# Fitting a minibinder to a class II aldolase/adducin family protein

A histidine on one of the target's helices touches four binder residues in the starting model. The target is a class II aldolase/adducin family protein from Actinomycetota, and the binder is a 94-residue minibinder that engages it mainly through its third helix. All structures and effects described here come from computation, not experiment.

Target sequence: MADRAFDAADRAALTAGARAVAQHGLVVGSAGNLSVRRGERVLITPRGALCEAVDPDACVEIALADGAHDGHGRPSSESPLHRAIYAASGAGAIVHTHSHYATVLSTLVDELPPIHYAIHALGGTLRVARYETFGTDALAEAVTEAMEGRRGALMANHGAVVAGHDIEHAVHLAVTLEWLAGVYYDAIVAGTPAILDETDIEAVRERVGAR

Starting binder: DDFDFDSLPGFDWDEFEEDVEEIGEDFGSEVGDALYSMGKELVRELSDKKSNAELVEIIAAYQFSIKFESYSLLLFGEDFDPEALYDAFLSAVQ

Co-folded model of the target and the binder:
Amino acid sequence: MADRAFDAADRAALTAGARAVAQHGLVVGSAGNLSVRRGERVLITPRGALCEAVDPDACVEIALADGAHDGHGRPSSESPLHRAIYAASGAGAIVHTHSHYATVLSTLVDELPPIHYAIHALGGTLRVARYETFGTDALAEAVTEAMEGRRGALMANHGAVVAGHDIEHAVHLAVTLEWLAGVYYDAIVAGTPAILDETDIEAVRERVGAR
Amino acid sequence: DDFDFDSLPGFDWDEFEEDVEEIGEDFGSEVGDALYSMGKELVRELSDKKSNAELVEIIAAYQFSIKFESYSLLLFGEDFDPEALYDAFLSAVQ
């Protein structure tokens, strides 16, 4: 008798997240992927799927430790990246995007600084993980290093990744990251933007936490 | 008004209740209660127009939308308006 860590509601939530990512324009073709975690199991979008049309039954349950799965499904080729981020953190969901402005900045800058106070949701200044070939352990290592103490990173010449408490949070972080990237790109094109410091960001955290 | 909410296989109403309770911790219990009641109202409103499979998809999308909105509102320090979200969501799914 096969154990299933994820039910139909979990699959519906993951695919609602995939559709939201597509609706916000965060992916190109089949280039984005999403996952959620329960304990030592991960549910990930299938290889080659269009986010706007992911079939919930096509999503693949894999083992966190080694990526093993029981079905006929083909997990996203970025499953090593997702598994590495989960192993390094307490995240419940991951969204990987090829969003336009994050990708532009990933070719131009070493970091996404506090261009707007909303970056507090991502933990502060985001780093750009060095370029590595997709689907490799080298990429996973580069990204987990860049994400230390953060909920996201840019990925050089590639895109971005975020990690949230649940899929709704992770999708919201992905939308926020892309918006911040666009603001920053336009600001550096237009001139020399004012950048907030850590004191400013800490004050925002305290204000949001005091609700 | 005899709709059997337990007849929607594939949707976890206990998990939904937990989610709206968590939202209520951030925005007030009256917000969580309204979101819960409106979720059931959404299904009831559409129950004679949609199959059970369609209703499950719609309520799952509603659950996603309220949680996504809660993260956005917390980010910017705004209050939750459950009626505005419900009206916009209902309009979008029709």

That histidine is target H172. Each mutant is made from the template, meaning the best binder design so far.

## 1. F64->Y + G77->M

What happens to affinity for the target when F64->Y + G77->M is introduced?

Result: Predicted affinity falls sharply. In the template, F64 on helix 3 rests against target A16, G17, A20, I167, E168 and V171, a mostly nonpolar patch, while loop residue G77 grazes target R211. The mutant cannot be placed reliably on the target, so its contacts offer no explanation. Neither edit is kept.

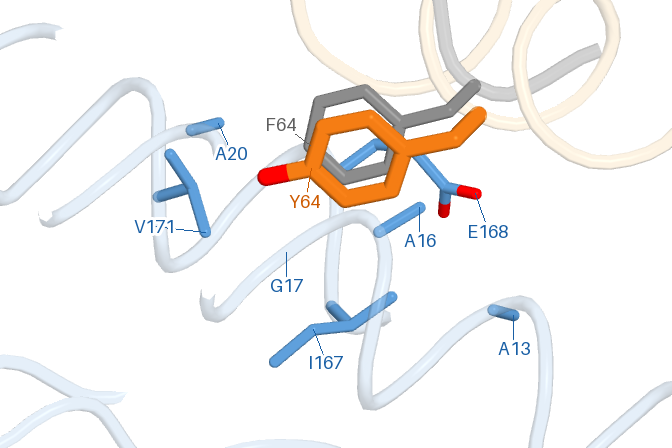
F64->Y laid onto the template's pose, with the old side chain gray, the new one orange, and target A13, A16, G17, A20, I167, E168 and V171 blue. These views use one predicted model apiece and draw its polar contacts as dashes; the discussion ignores those that don't recur across predictions.

## 2. S72->Q

Does S72->Q reduce how well the binder holds onto the target?

Result: No, the predicted hold becomes firmer. On helix 3, S72 touches target H172 and hydrogen-bonds to it through the binder backbone. Q72 bonds to it through the side chain instead, suggesting that the longer amide reaches a useful partner. A close approach between like charges, binder D12 and target D7, also disappears. This mutant becomes the template.

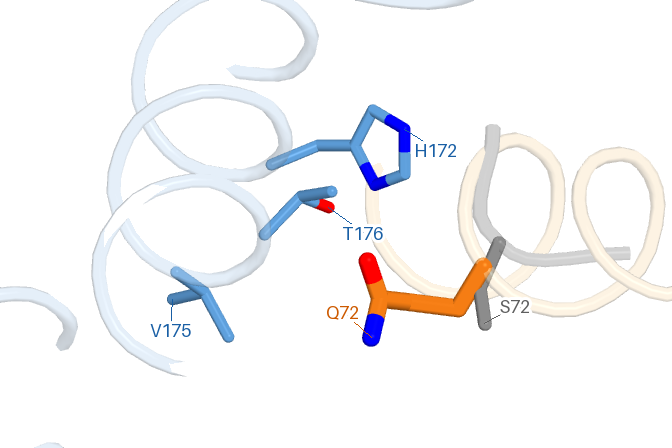
S72->Q beside target H172, V175 and T176.

## 3. F76->V

Is the F76->V mutant a stronger binder?

Result: No, it is predicted to be weaker. At the end of helix 3, F76 brushes target H116, Y117 and W179, whereas valine brushes only Y117. The smaller side chain probably lacks reach, although such light contacts explain little. F76 stays.

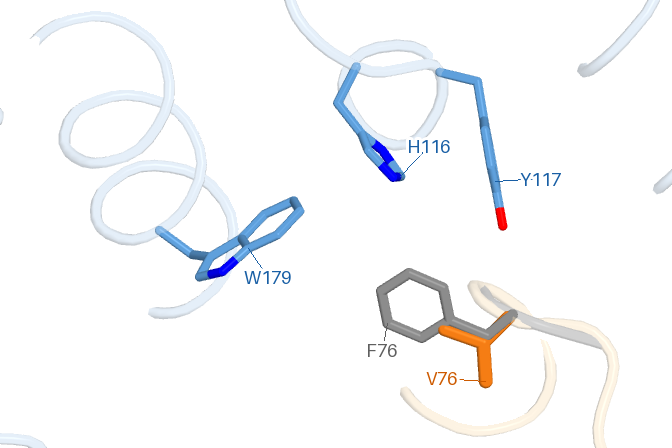
F76->V with target H116, Y117 and W179.

## 4. E57->D + F64->Y

What happens to affinity with E57->D + F64->Y?

Result: Computed affinity drops steeply. On helix 3, E57 skims target A12, R19 and P56, while D57 has no lasting contact. Of phenylalanine's target partners, Y64 retains only A20 and E168. Binder L75 gains a backbone hydrogen bond to target H120, but the template stands. Both Y64 mutants fare badly, hinting that a hydroxyl suits this patch poorly, though neither isolates that edit.

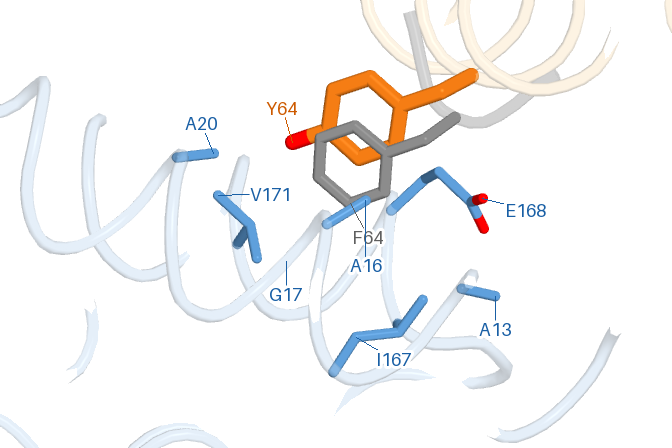
F64->Y at the target patch that includes A16, A20, E168 and V171.

## 5. P9->E + L75->D

Does P9->E + L75->D loosen the binder's hold?

Result: No, the modelled hold tightens. On helix 3, L75 lies against target A118, H120 and H172. D75 contacts H120, A121 and H172, and hydrogen-bonds to H172 and, through its own backbone, to H120. Binder Q72 also gains a hydrogen bond to target T176. A carboxylate plausibly suits these histidines better than leucine does. Binder loop position 9 has no stable contact before or after, but its contribution cannot be excluded. Both edits are carried forward.

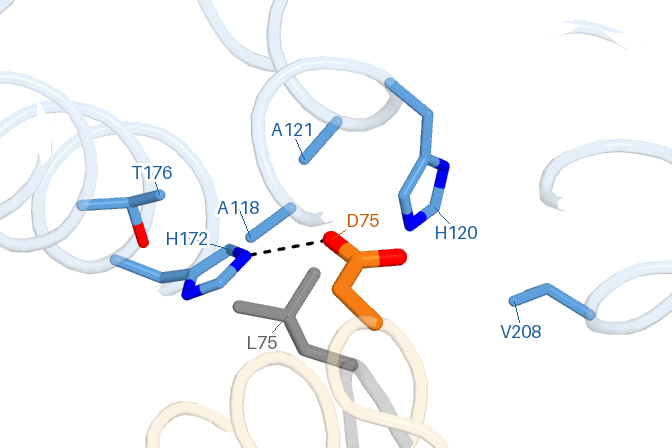
L75->D among target A118, H120, A121, H172, T176 and V208.

## 6. L74->Q

Does L74->Q make a stronger binder?

Result: No, binding is expected to weaken. L74, on helix 3, sits against target V208 and R211, which glutamine scarcely reaches. Binder Q72 also loses its hydrogen bonds to target H172 and T176, and binder D75 its packing against H172. A polar amide is probably a poor match for valine and the hydrocarbon stem of arginine. L74 is retained.

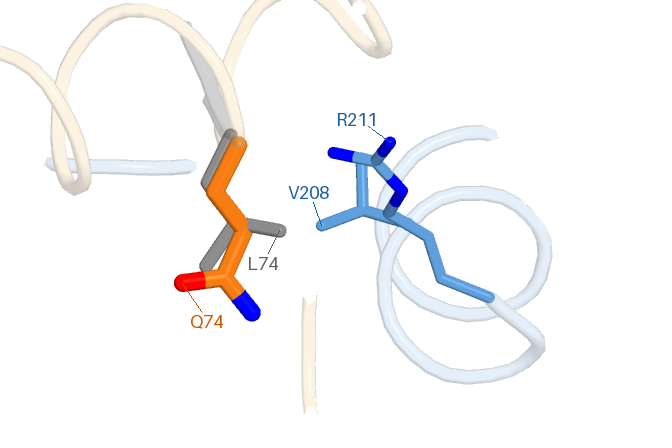
L74->Q next to target V208 and R211.

## 7. L74->M

How does affinity respond to L74->M?

Result: Predicted affinity holds roughly steady. Methionine preserves leucine's packing against target V208 and R211. Taken with the glutamine mutant, this suggests that nonpolar character matters more here than exact shape. The template keeps leucine.

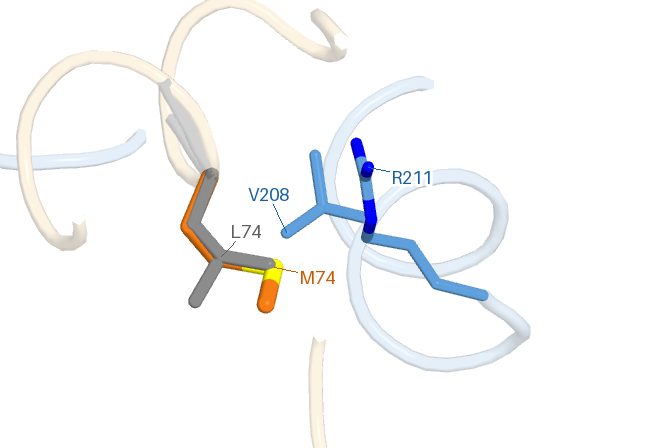
L74->M next to target V208 and R211.

## 8. F76->M

Does F76->M reduce the hold on the target?

Result: Yes, the computed hold is reduced. In the current template, F76 nestles against target H116, A118 and W179, and its backbone hydrogen-bonds to Y117. Methionine contacts only Y117. Binder Q72 loses both hydrogen bonds, and binder L74 its contact with target V208. As with valine, the likely lesson is that a broad ring fits this aromatic surface better. F76 remains.

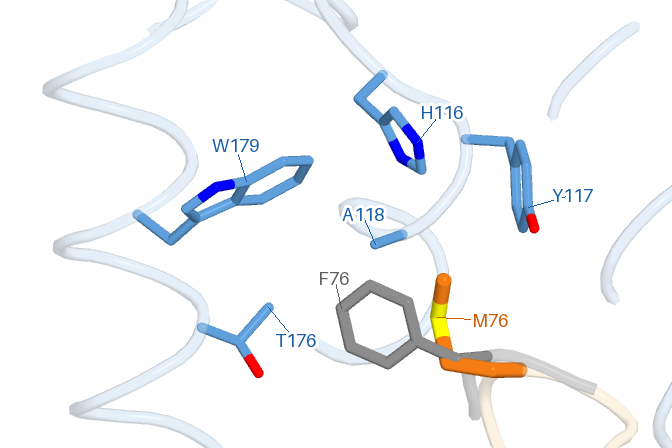
F76->M with target H116, Y117, A118, T176 and W179.

## 9. K40->R + F64->W

Is the K40->R + F64->W mutant a stronger binder?

Result: Yes, it is predicted to be stronger. Position 40, on binder helix 2, makes no persistent contact with either side chain. W64 keeps all of phenylalanine's target partners except I167, and adds packing against A13 and a hydrogen bond to its backbone. The indole may succeed by combining a wide nonpolar face with a suitably placed NH donor, though the edits are not tested separately.

The gain comes despite binder F68 losing contact with target V175 and binder Q72 losing both hydrogen bonds, so those bonds appear dispensable. Both edits enter the template.

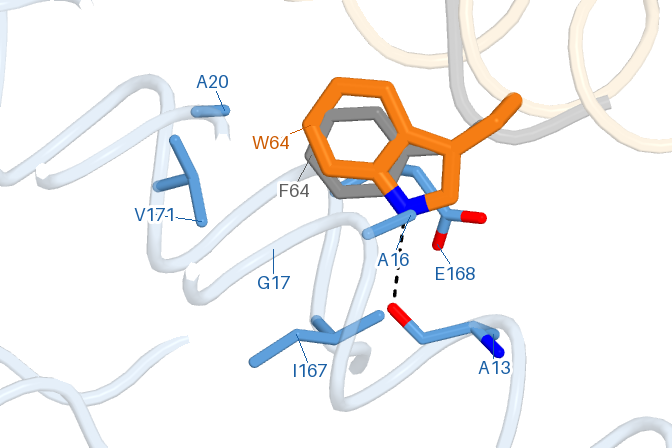
F64->W with target A13, A16, G17, A20, I167, E168 and V171.

## 10. F68->H

What happens to affinity when F68->H is introduced?

Result: Modelled affinity falls greatly. On helix 3, F68 leans on target V171 and H172. Histidine keeps both contacts and adds packing against target E168 and a hydrogen bond to its backbone. The contacts alone therefore do not explain the loss; one possibility is the cost of burying a more polar ring beside valine. The edit is dropped.

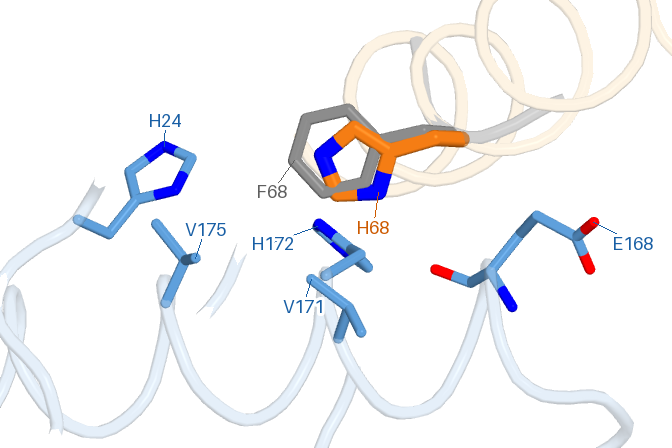
F68->H amid target H24, E168, V171, H172 and V175.

## 11. W64->R + Q72->M

Does W64->R + Q72->M weaken the binder's grip?

Result: Yes, the predicted grip is much weaker. R64 still touches target A13, A16 and E168, but gives up G17, A20, V171 and the hydrogen bond to A13. M72 contacts target H172, as glutamine does. Placing a charge on the largely nonpolar patch is a plausible cause, although methionine may share the blame. The template is unchanged.

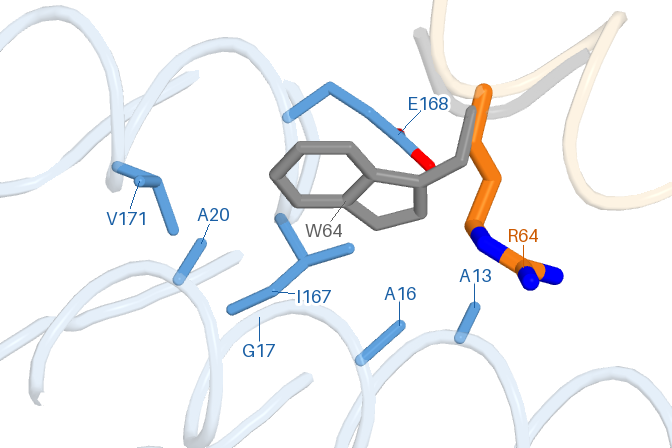
W64->R at the target patch that includes A13, A16, A20 and E168.

## 12. Y71->L

Does the Y71->L mutant bind more strongly?

Result: No, it is expected to bind far more weakly. Y71, on helix 3, spans target D166, E168, H169 and H172 and hydrogen-bonds to D166. Leucine keeps the other three partners but loses D166 entirely, and new contacts from binder F68, Q72 and L74 do not compensate. Tyrosine's ring and hydroxyl may both matter, since this edit removes them together. Y71 stays.

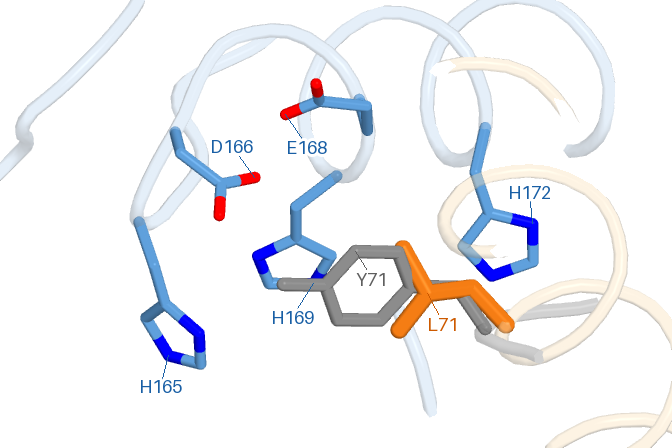
Y71->L with target H165, D166, E168, H169 and H172.

## 13. F68->K

What does F68->K do to affinity?

Result: Predicted affinity plunges. Lysine abandons phenylalanine's packing against target V171 and H172 and merely grazes H24. Binder W64 also loses its hold on target A13, and binder L74 on target V208. Together with the histidine mutant, this points to a need for a nonpolar side chain here. F68 is kept.

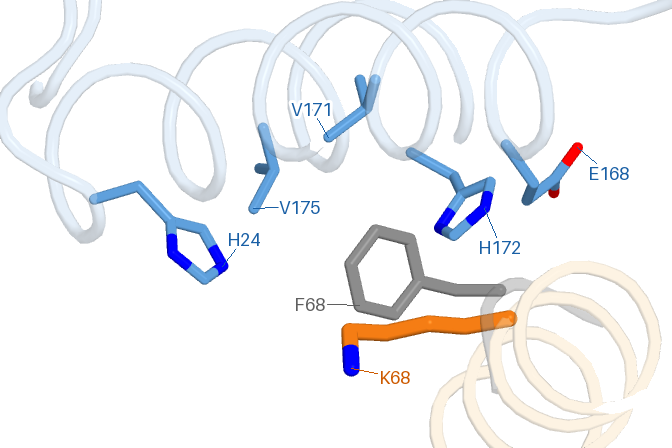
F68->K amid target H24, E168, V171, H172 and V175.

## 14. Q72->Y + G77->D

Is the hold on the target reduced by Q72->Y + G77->D?

Result: Yes, the modelled hold is reduced. Y72, like glutamine, rests on target H172. Where G77 only skims target R211, D77 forms salt bridges with both R207 and R211. However, neighbouring binder F76 loses target H116 and W179 and trades its hydrogen bond to Y117 for packing. That disturbance may outweigh the new charge pairs, and either edit could cause it. Neither is adopted.

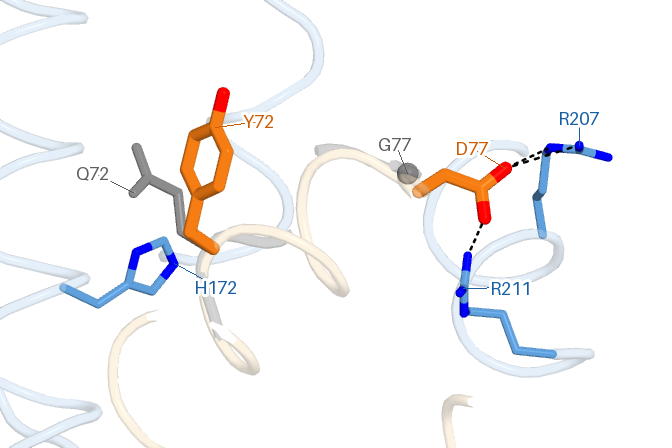
Q72->Y + G77->D with target H172, R207 and R211.

## 15. G77->E

Is the G77->E mutant a stronger binder?

Result: No, it is computed to be weaker. Glycine's glancing contact with target R211 gives way to packing and a salt bridge between E77 and target R207, while binder D79 loses its bridge to R211. One charge pair thus replaces another, and the loop may also miss glycine's flexibility. G77 stays.

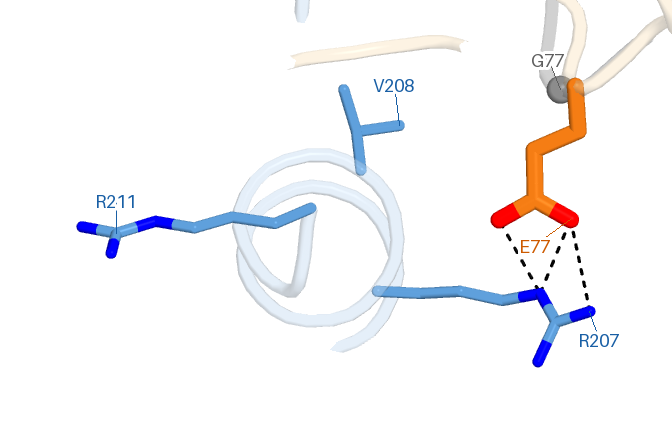
G77->E near target R207, V208 and R211.

## What this target wants from a binder

The best design is mutant 9, which carries P9->E + K40->R + F64->W + S72->Q + L75->D. It is predicted to bind far better than the starting design, and its interface is modelled with confidence.

Final binder: DDFDFDSLEGFDWDEFEEDVEEIGEDFGSEVGDALYSMGRELVRELSDKKSNAELVEIIAAYQWSIKFESYQLLDFGEDFDPEALYDAFLSAVQ

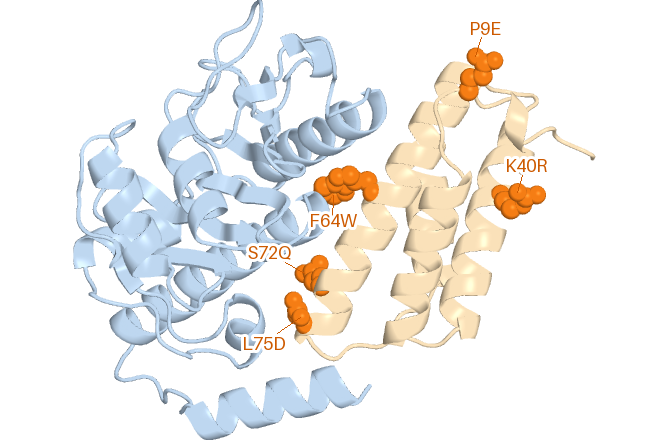
The final complex, with the target pale blue, the binder pale orange, and side chains that differ from the start as orange spheres.

The predictions favor an interface carried by aromatic residues along binder helix 3. These are tryptophan at 64 for the patch around target A13, A20 and V171, phenylalanine at 68 against target V171 and H172, tyrosine at 71 reaching target D166, and phenylalanine at 76 beside target H116 and W179. Binder position 74 accepts leucine or methionine against target V208.

Polar side chains are favored at binder positions 72 and 75: glutamine beside target H172, and aspartate between target H120 and H172. The support for binder D75 and W64 comes from paired edits. Binder K67 forms salt bridges with target D166 and E168, and binder D79 with target R211, although neither position is varied.

The predictions argue against polar or charged replacements at binder position 68, glutamine at 74, and removing the rings at 71 or 76. Less directly, they disfavor tyrosine or arginine at 64. They also favor leaving glycine at 77, where mutants with acidic side chains gain salt bridges but lose existing contacts nearby.